Target, bacterial 3-dehydroquinate dehydratase: MITKLKVMQDSFKLLVTYRTKLQGGYGQFTNDSYLNLISDLANINGIDMIDIEWQADIDIEKHQRIITHLQQYNKEVVISHHNFESTPPLDELQFIFFKMQKFNPEYVKLAVMPHNKNDVLNLLQAMSTFSDTMDCKVVGISMSKTWTNK

Starting design, a 68-residue minibinder: MDLRVERSPDGREATIRFRIETLNVRRDGDDLKYDRDVADRIRNRVRALADELGIPSGALIIVELEDR

Predicted complex (target, then binder):
Amino acid sequence: MITKLKVMQDSFKLLVTYRTKLQGGYGQFTNDSYLNLISDLANINGIDMIDIEWQADIDIEKHQRIITHLQQYNKEVVISHHNFESTPPLDELQFIFFKMQKFNPEYVKLAVMPHNKNDVLNLLQAMSTFSDTMDCKVVGISMSKTWTNK
Amino acid sequence: MDLRVERSPDGREATIRFRIETLNVRRDGDDLKYDRDVADRIRNRVRALADELGIPSGALIIVELEDR
């Protein structure tokens, strides 16, 4: 049993994402077609984690049903949001993290575009506050052309 | 093959992007059609690439499906 547990801890974890065009990817499925795709990924054995996009105008009950469905199939859920134009103020960053956390995912991910150093510090502060108060894991990305090319 | 690999600075994460067609996954109107062993194909391809690139055990590998 101990050897079996160590081997499982050493295996790769596969996170599958389908990044829609609305949040900076090439994925053409949007709305219900996107949600149907994400829900269907639960049926694929061998996938460990599944990303689902969040935005302020989603159908909360449908989103929650899909996330719960994924978790019932033993998938860890990453709920994610992307703002390629700017970094919201600190209180809005904290609000976005809070809204995503309410779905009880394993991870919350927020990627935002900085225009100055204060934008980076605000994201780090929101992440620190979230990490101190919530059990959900947090991923914050302050985007930069130089960051992605290094 | 249209594979793109990006590694984090600490080597703990890698993003591997596959075109949907490469995984025998196809679009039928608004529906995505795929066969039942697609995850095995993904894992086999990822394992082979991870071994070649020396990605450490326990690393998080991000597979992004692209619809092009």

The site centres on a target strand, K13 to T17, which pairs with the binder's fifth strand. On one side, the binder's helix meets target F12, L14, I44, G46 and D48. On the other, its tail reaches target Y18, Y26 and Q28, while its middle strands and loops face target F29 to D40.

All structures and binding outcomes here are computational estimates, and none has been measured. Each mutant is compared with the parent, the best design so far. Edits always refer to the binder.

## Mutant 1

What do L32->V and L65->F do? The mutant underperforms in silico, with no reliable placement on the target. In the parent, strand residue L32 rests against target F29 and L37, and L65 against target V16. Valine may fall short, or phenylalanine may crowd the paired strands.

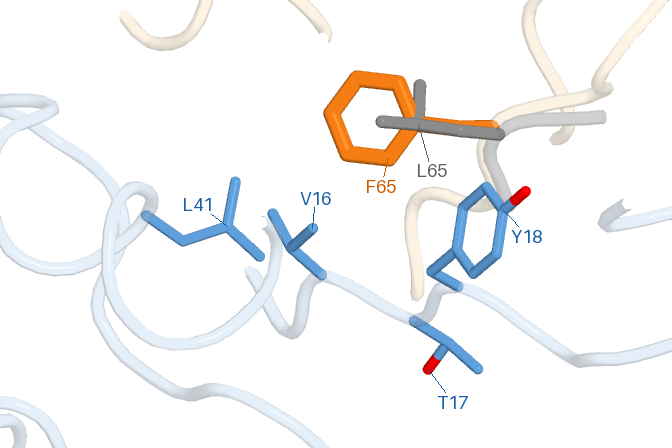
L65->F near target V16, T17, Y18 and L41, with the old side chain gray, the new one orange and target residues blue. Here and below, any dashes link polar atoms that lie close in one sampled model; the text counts only contacts that most of the models share.

## Mutant 2

How do R43->F, A59->Y and D67->E fare? Together they underperform, leaving the modelled binding mode uncertain. Helix residue R43 forms a salt bridge with target D48 and a hydrogen bond to the target G46 backbone. Phenylalanine can make neither, though the edits at either end of the pairing strand may also matter.

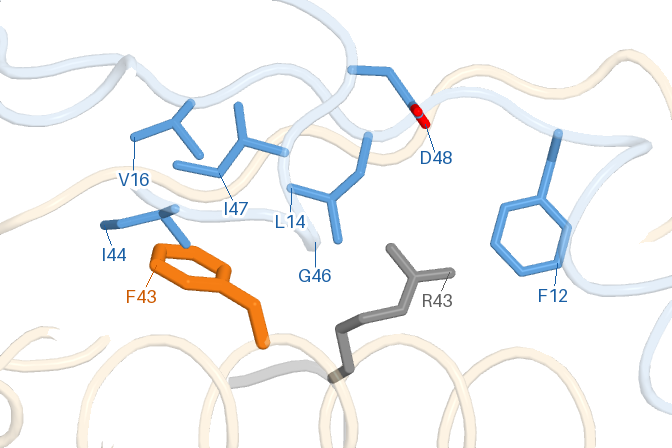
R43->F near target F12, L14, G46 and D48.

## Mutant 3

What about Y34->H with D67->E? This pair underperforms and yields no trustworthy complex. The parent's loop residue Y34 lies against target D40 and I44, and its D67 hydrogen-bonds to target Y18. Histidine offers less nonpolar surface, and the longer glutamate may overshoot its partner.

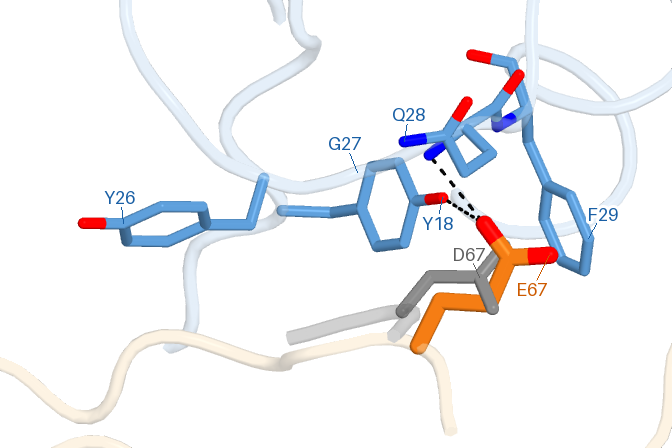
D67->E near target Y18, Y26 and Q28.

## Mutant 4

What follows from V63->P and L65->K? The mutant underperforms, without a dependable docking prediction. The parent's V63 and L65 pair through their backbones with target L15 and T17. Proline lacks the amide hydrogen that pairing uses, and lysine would bring charge beside nonpolar target V16.

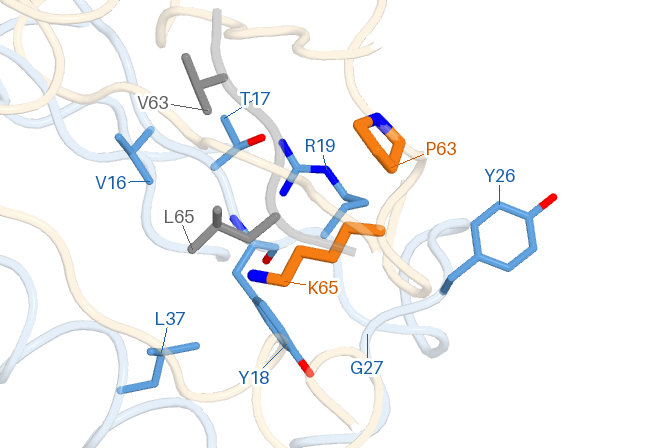
V63->P and L65->K, laid onto the parent's pose, near target V16, T17 and Y18.

## Mutant 5

Do R4->N and E64->S matter? The mutant runs about level with the parent, which stays. Binder R4 only grazes target Y26, and asparagine loses that touch. Serine still brushes target T17, as E64 does. Both strand positions seem peripheral, although binder A59 loses its backbone bond to target K13.

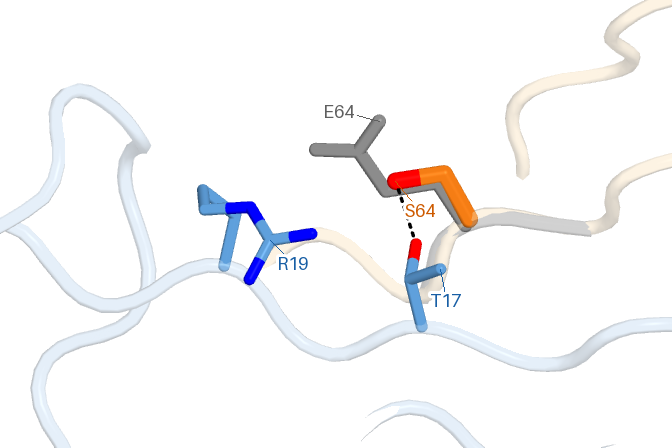
E64->S near target T17 and R19.

## Mutant 6

Where do E64->Q and D67->L lead? To a near tie in silico, so the parent is kept. The binder sits differently: Q64 hydrogen-bonds to target T17, while L67 trades aspartate's bond to target Y18 for nonpolar contact with target V16 and Y18. Gains and losses may cancel.

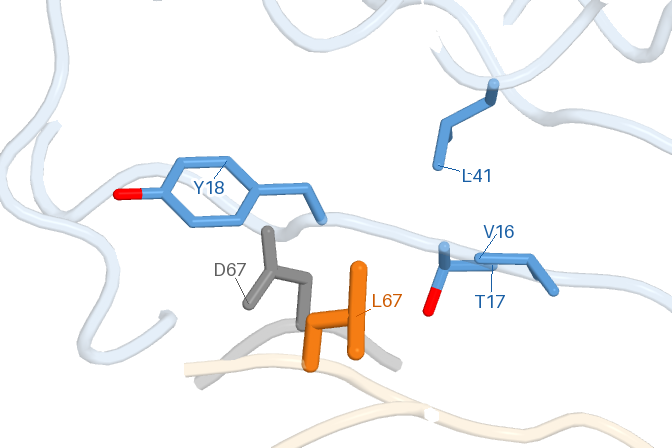
D67->L near target V16, T17 and Y18, with the parent laid onto the new pose.

## Mutant 7

What is the effect of V46->I and L49->V? The mutant underperforms, and its position on the target is unresolved. In the parent's helix, V46 sits against target L14, while L49 has no lasting target contact. Isoleucine may be too bulky for that fit.

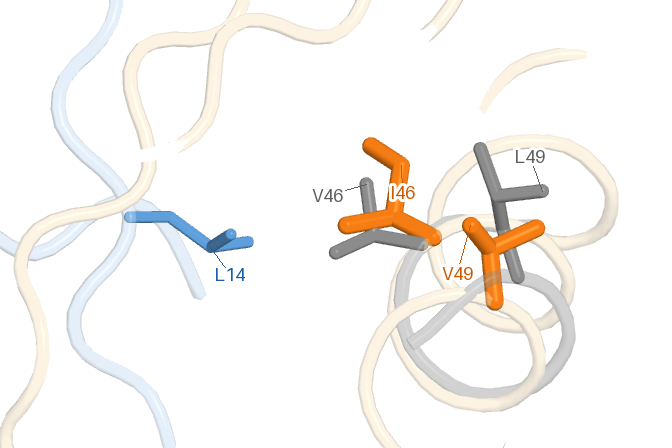
V46->I and L49->V, laid onto the parent's pose, near target L14.

## Mutant 8

How about V25->M with D31->N? This mutant outperforms the parent by a wide margin in silico and replaces it. Loop residue M25 now grazes target I44, and strand residue N31 brushes target N36 as well as F29.

Such light contacts hardly explain the gain, but removing a negative charge near target D40 may help. Elsewhere, binder R36 and D40 gain hydrogen bonds to the backbone of target N43 and N45, while binder Y34 and V38 loosen from target I44.

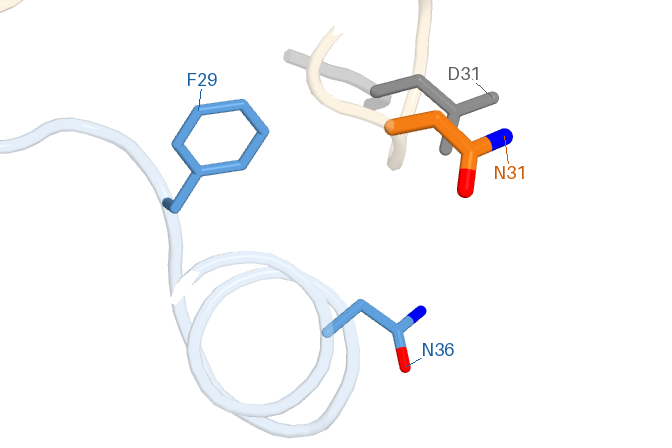
D31->N near target F29 and N36.

## Mutant 9

What happens with M25->V and R43->E? The mutant underperforms badly, with no credible bound arrangement. The parent's R43 now forms salt bridges with target D10 and D48, so glutamate probably turns attraction into repulsion. Undoing the methionine edit may add to the loss.

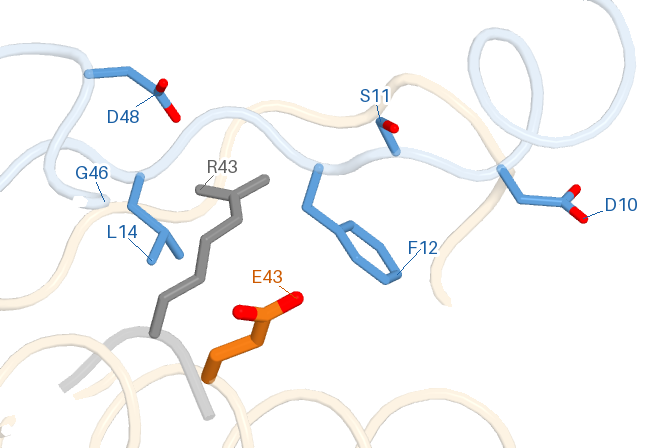
R43->E near target D10, F12, G46 and D48.

## Mutant 10

How do I62->M and E64->N compare? They underperform the parent. Methionine still meets target L15, and asparagine remains marginal near target T17 and R19. Further away, the bonds from binder R36 and D40 vanish as the earlier Y34 and V38 contacts return. Isoleucine's stronger preference for strands might matter, but the local contacts explain little.

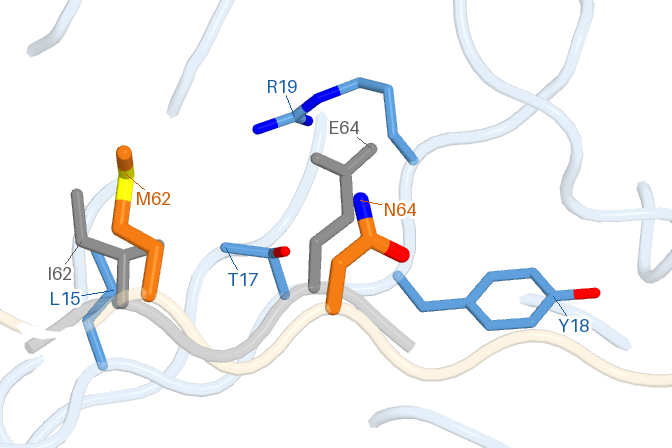
I62->M and E64->N near target L15, T17 and R19.

## Mutant 11

What comes of Y34->R and E66->W? The mutant falls far behind in silico and cannot be placed with confidence. The parent's Y34 only skims target D40 and N43, and its E66 skims target Y26. Arginine may suit nearby target I44 poorly, or tryptophan may disturb the strand's end.

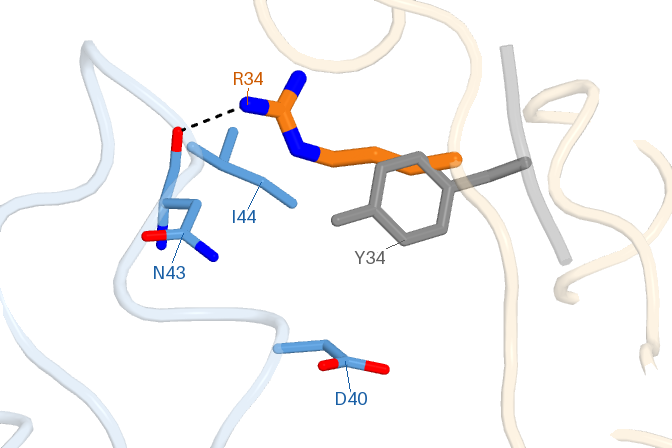
Y34->R near target D40, N43 and I44.

## Mutant 12

And E64->N with D67->Y? The pair underperforms heavily. The binder adopts another pose, with N64 bonding to target T17 and Y67 lying against target V16 and Y18. Aspartate's hydrogen bonds to target Y18 and the Q28 backbone are gone, and the new contacts apparently do not compensate.

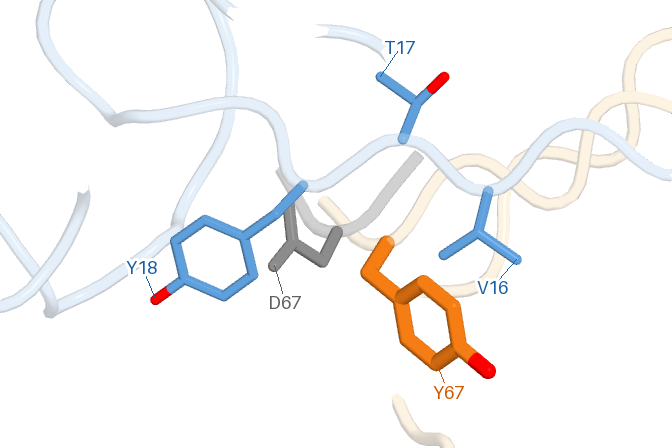
D67->Y near target V16, T17 and Y18, with the parent laid onto the new pose.

## Mutant 13

What do Y34->S and D67->Y bring? A large drop in silico, with no settled binding mode. Serine removes the ring near target D40 and N43, while tyrosine replaces the small acid that bonds to target Y18 and Q28. Either could be responsible.

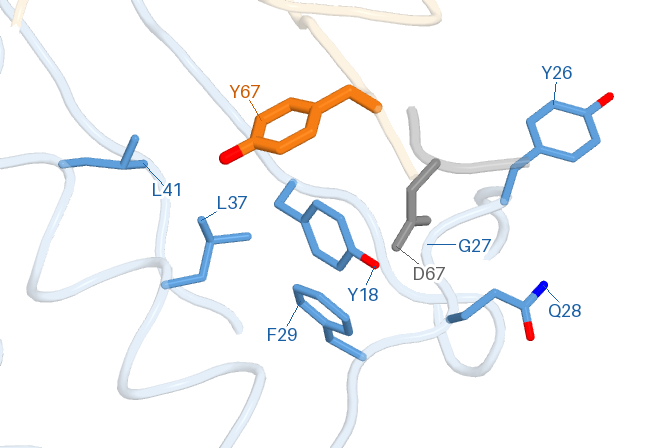
D67->Y near target Y18, G27 and Q28.

## Mutant 14

How does the trio R43->I, I62->K and D67->Y perform? It underperforms severely, and the predicted complex is unreliable. Isoleucine cannot form salt bridges with target D10 and D48, lysine puts charge beside target L15, and tyrosine again replaces the tail's aspartate. Their costs cannot be separated.

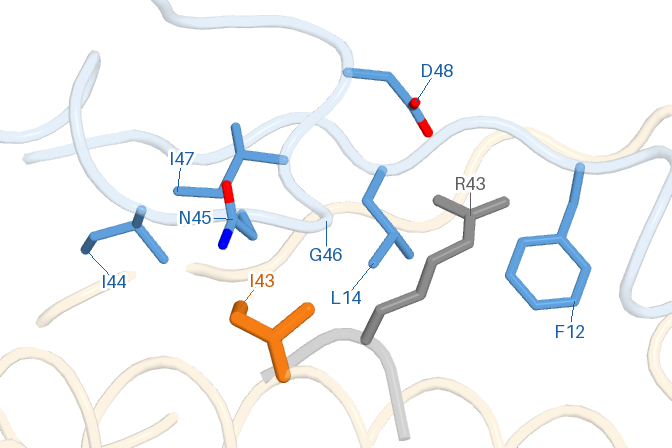
R43->I near target F12, G46 and D48.

## Mutant 15

What changes with Y34->F and L49->V? The mutant outperforms the parent in silico and takes its place. Where tyrosine made glancing contact, F34 settles against target D40, N43 and I44, perhaps because losing the hydroxyl lets the ring sit closer. V49 stays off the interface, though it could adjust the helix: binder V38 regains target I44, and binder A50 meets target F12.

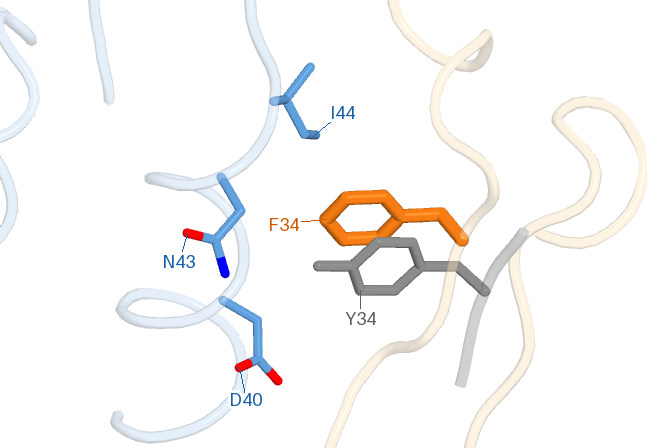
Y34->F near target D40, N43 and I44.

## Mutant 16

What results from N44->A, L53->Y and R68->W? This combination outperforms the parent and is carried forward. Terminal W68 lies against target Y26, which arginine only brushed, offering a broad aromatic face to another ring. Binder A44 and Y53 make no lasting target contact, but alanine may steady the helix, so the credit may be shared.

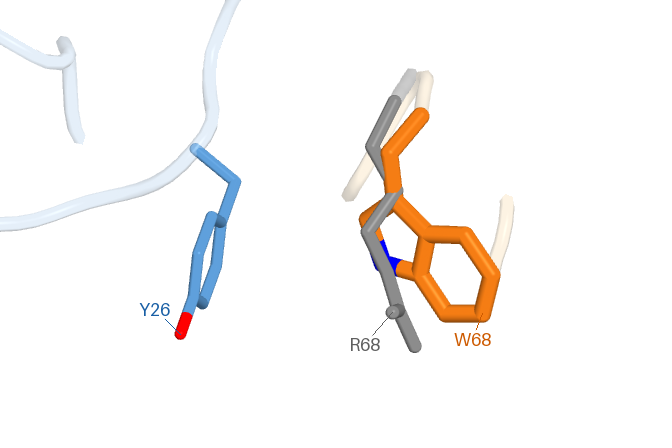
R68->W near target Y26.

## Mutant 17

How do A39->M and W68->R turn out? The mutant underperforms by a long way. Helix residue A39 contacts target G46, and methionine also reaches target I44 and I47, yet binder R43 loses its salt bridge to target D48. The added bulk may displace that arginine. R68 still contacts target Y26, but without an aromatic ring.

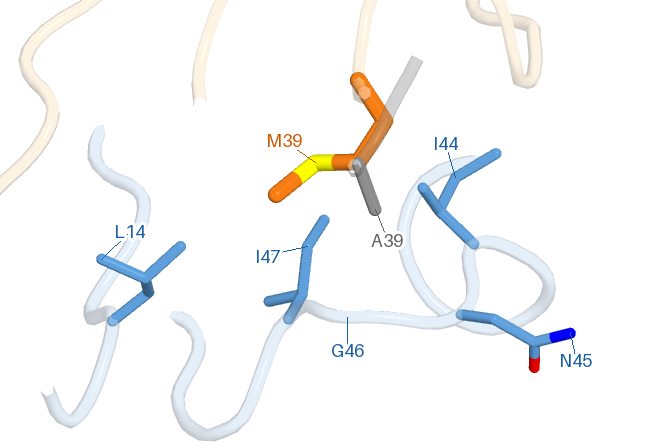
A39->M near target I44, G46 and I47.

## Mutant 18

What about R4->E, R26->P and A39->M? Again the mutant greatly underperforms. Binder positions 4 and 26 stay clear of the target, while M39 meets target L14 and G46. The pose shifts, separating binder R27 from target F29 and breaking the bond from binder N31 to target D40. Methionine may act as a wedge, or proline may distort its strand.

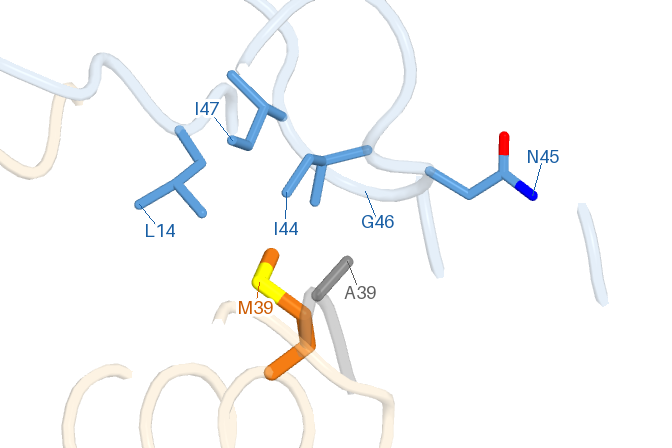
A39->M near target L14 and G46.

## Mutant 19

What do I42->V, A48->E and W68->R do? They leave the mutant far below the parent in silico. In the helix, V42 grazes target L14 as isoleucine does, and position 48 stays off the interface. R68 loses tryptophan's hold on target Y26, a plausible cause, although the helix edits may contribute.

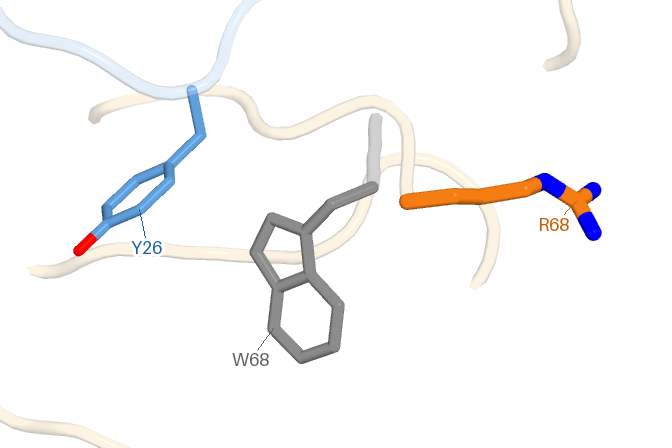
W68->R near target Y26.

## The design and its target

Mutant 16 is the best overall. It far outperforms the starting design in silico, with a confidently predicted interface, and carries V25->M, D31->N, Y34->F, N44->A, L49->V, L53->Y and R68->W.

Final design: MDLRVERSPDGREATIRFRIETLNMRRDGDNLKFDRDVADRIRARVRAVADEYGIPSGALIIVELEDW

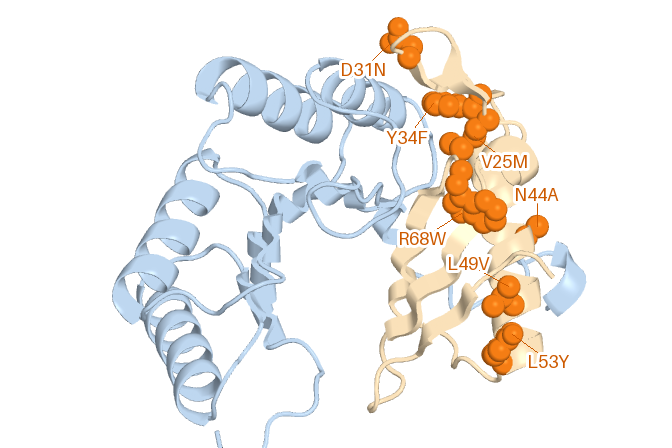
The whole final complex, with the target pale blue, the binder pale orange and side chains that differ from the start as orange spheres.

The predictions favor a binder strand whose A59, I61, V63 and L65 pair with target K13, L15 and T17, with nonpolar side chains covering target F12 to V16. On the helix, they favor arginine at 43 for target D48 and nearby backbone, alanine at 39 against target G46, and compact V38, V46 and A50 against target I44, L14 and F12.

Around target L37 to I44, the favored binder residues are neutral N31, which hydrogen-bonds to target D40, and nonpolar L32 and F34. In the tail, they are aspartate at 67 for target Y18 and Q28, and tryptophan at 68 for target Y26.

The predictions argue against proline or lysine in the pairing strand, replacing R43, bulk at 39, tyrosine at 67, and histidine, arginine or serine at 34. Since every mutant combines edits, each single-position preference remains an inference.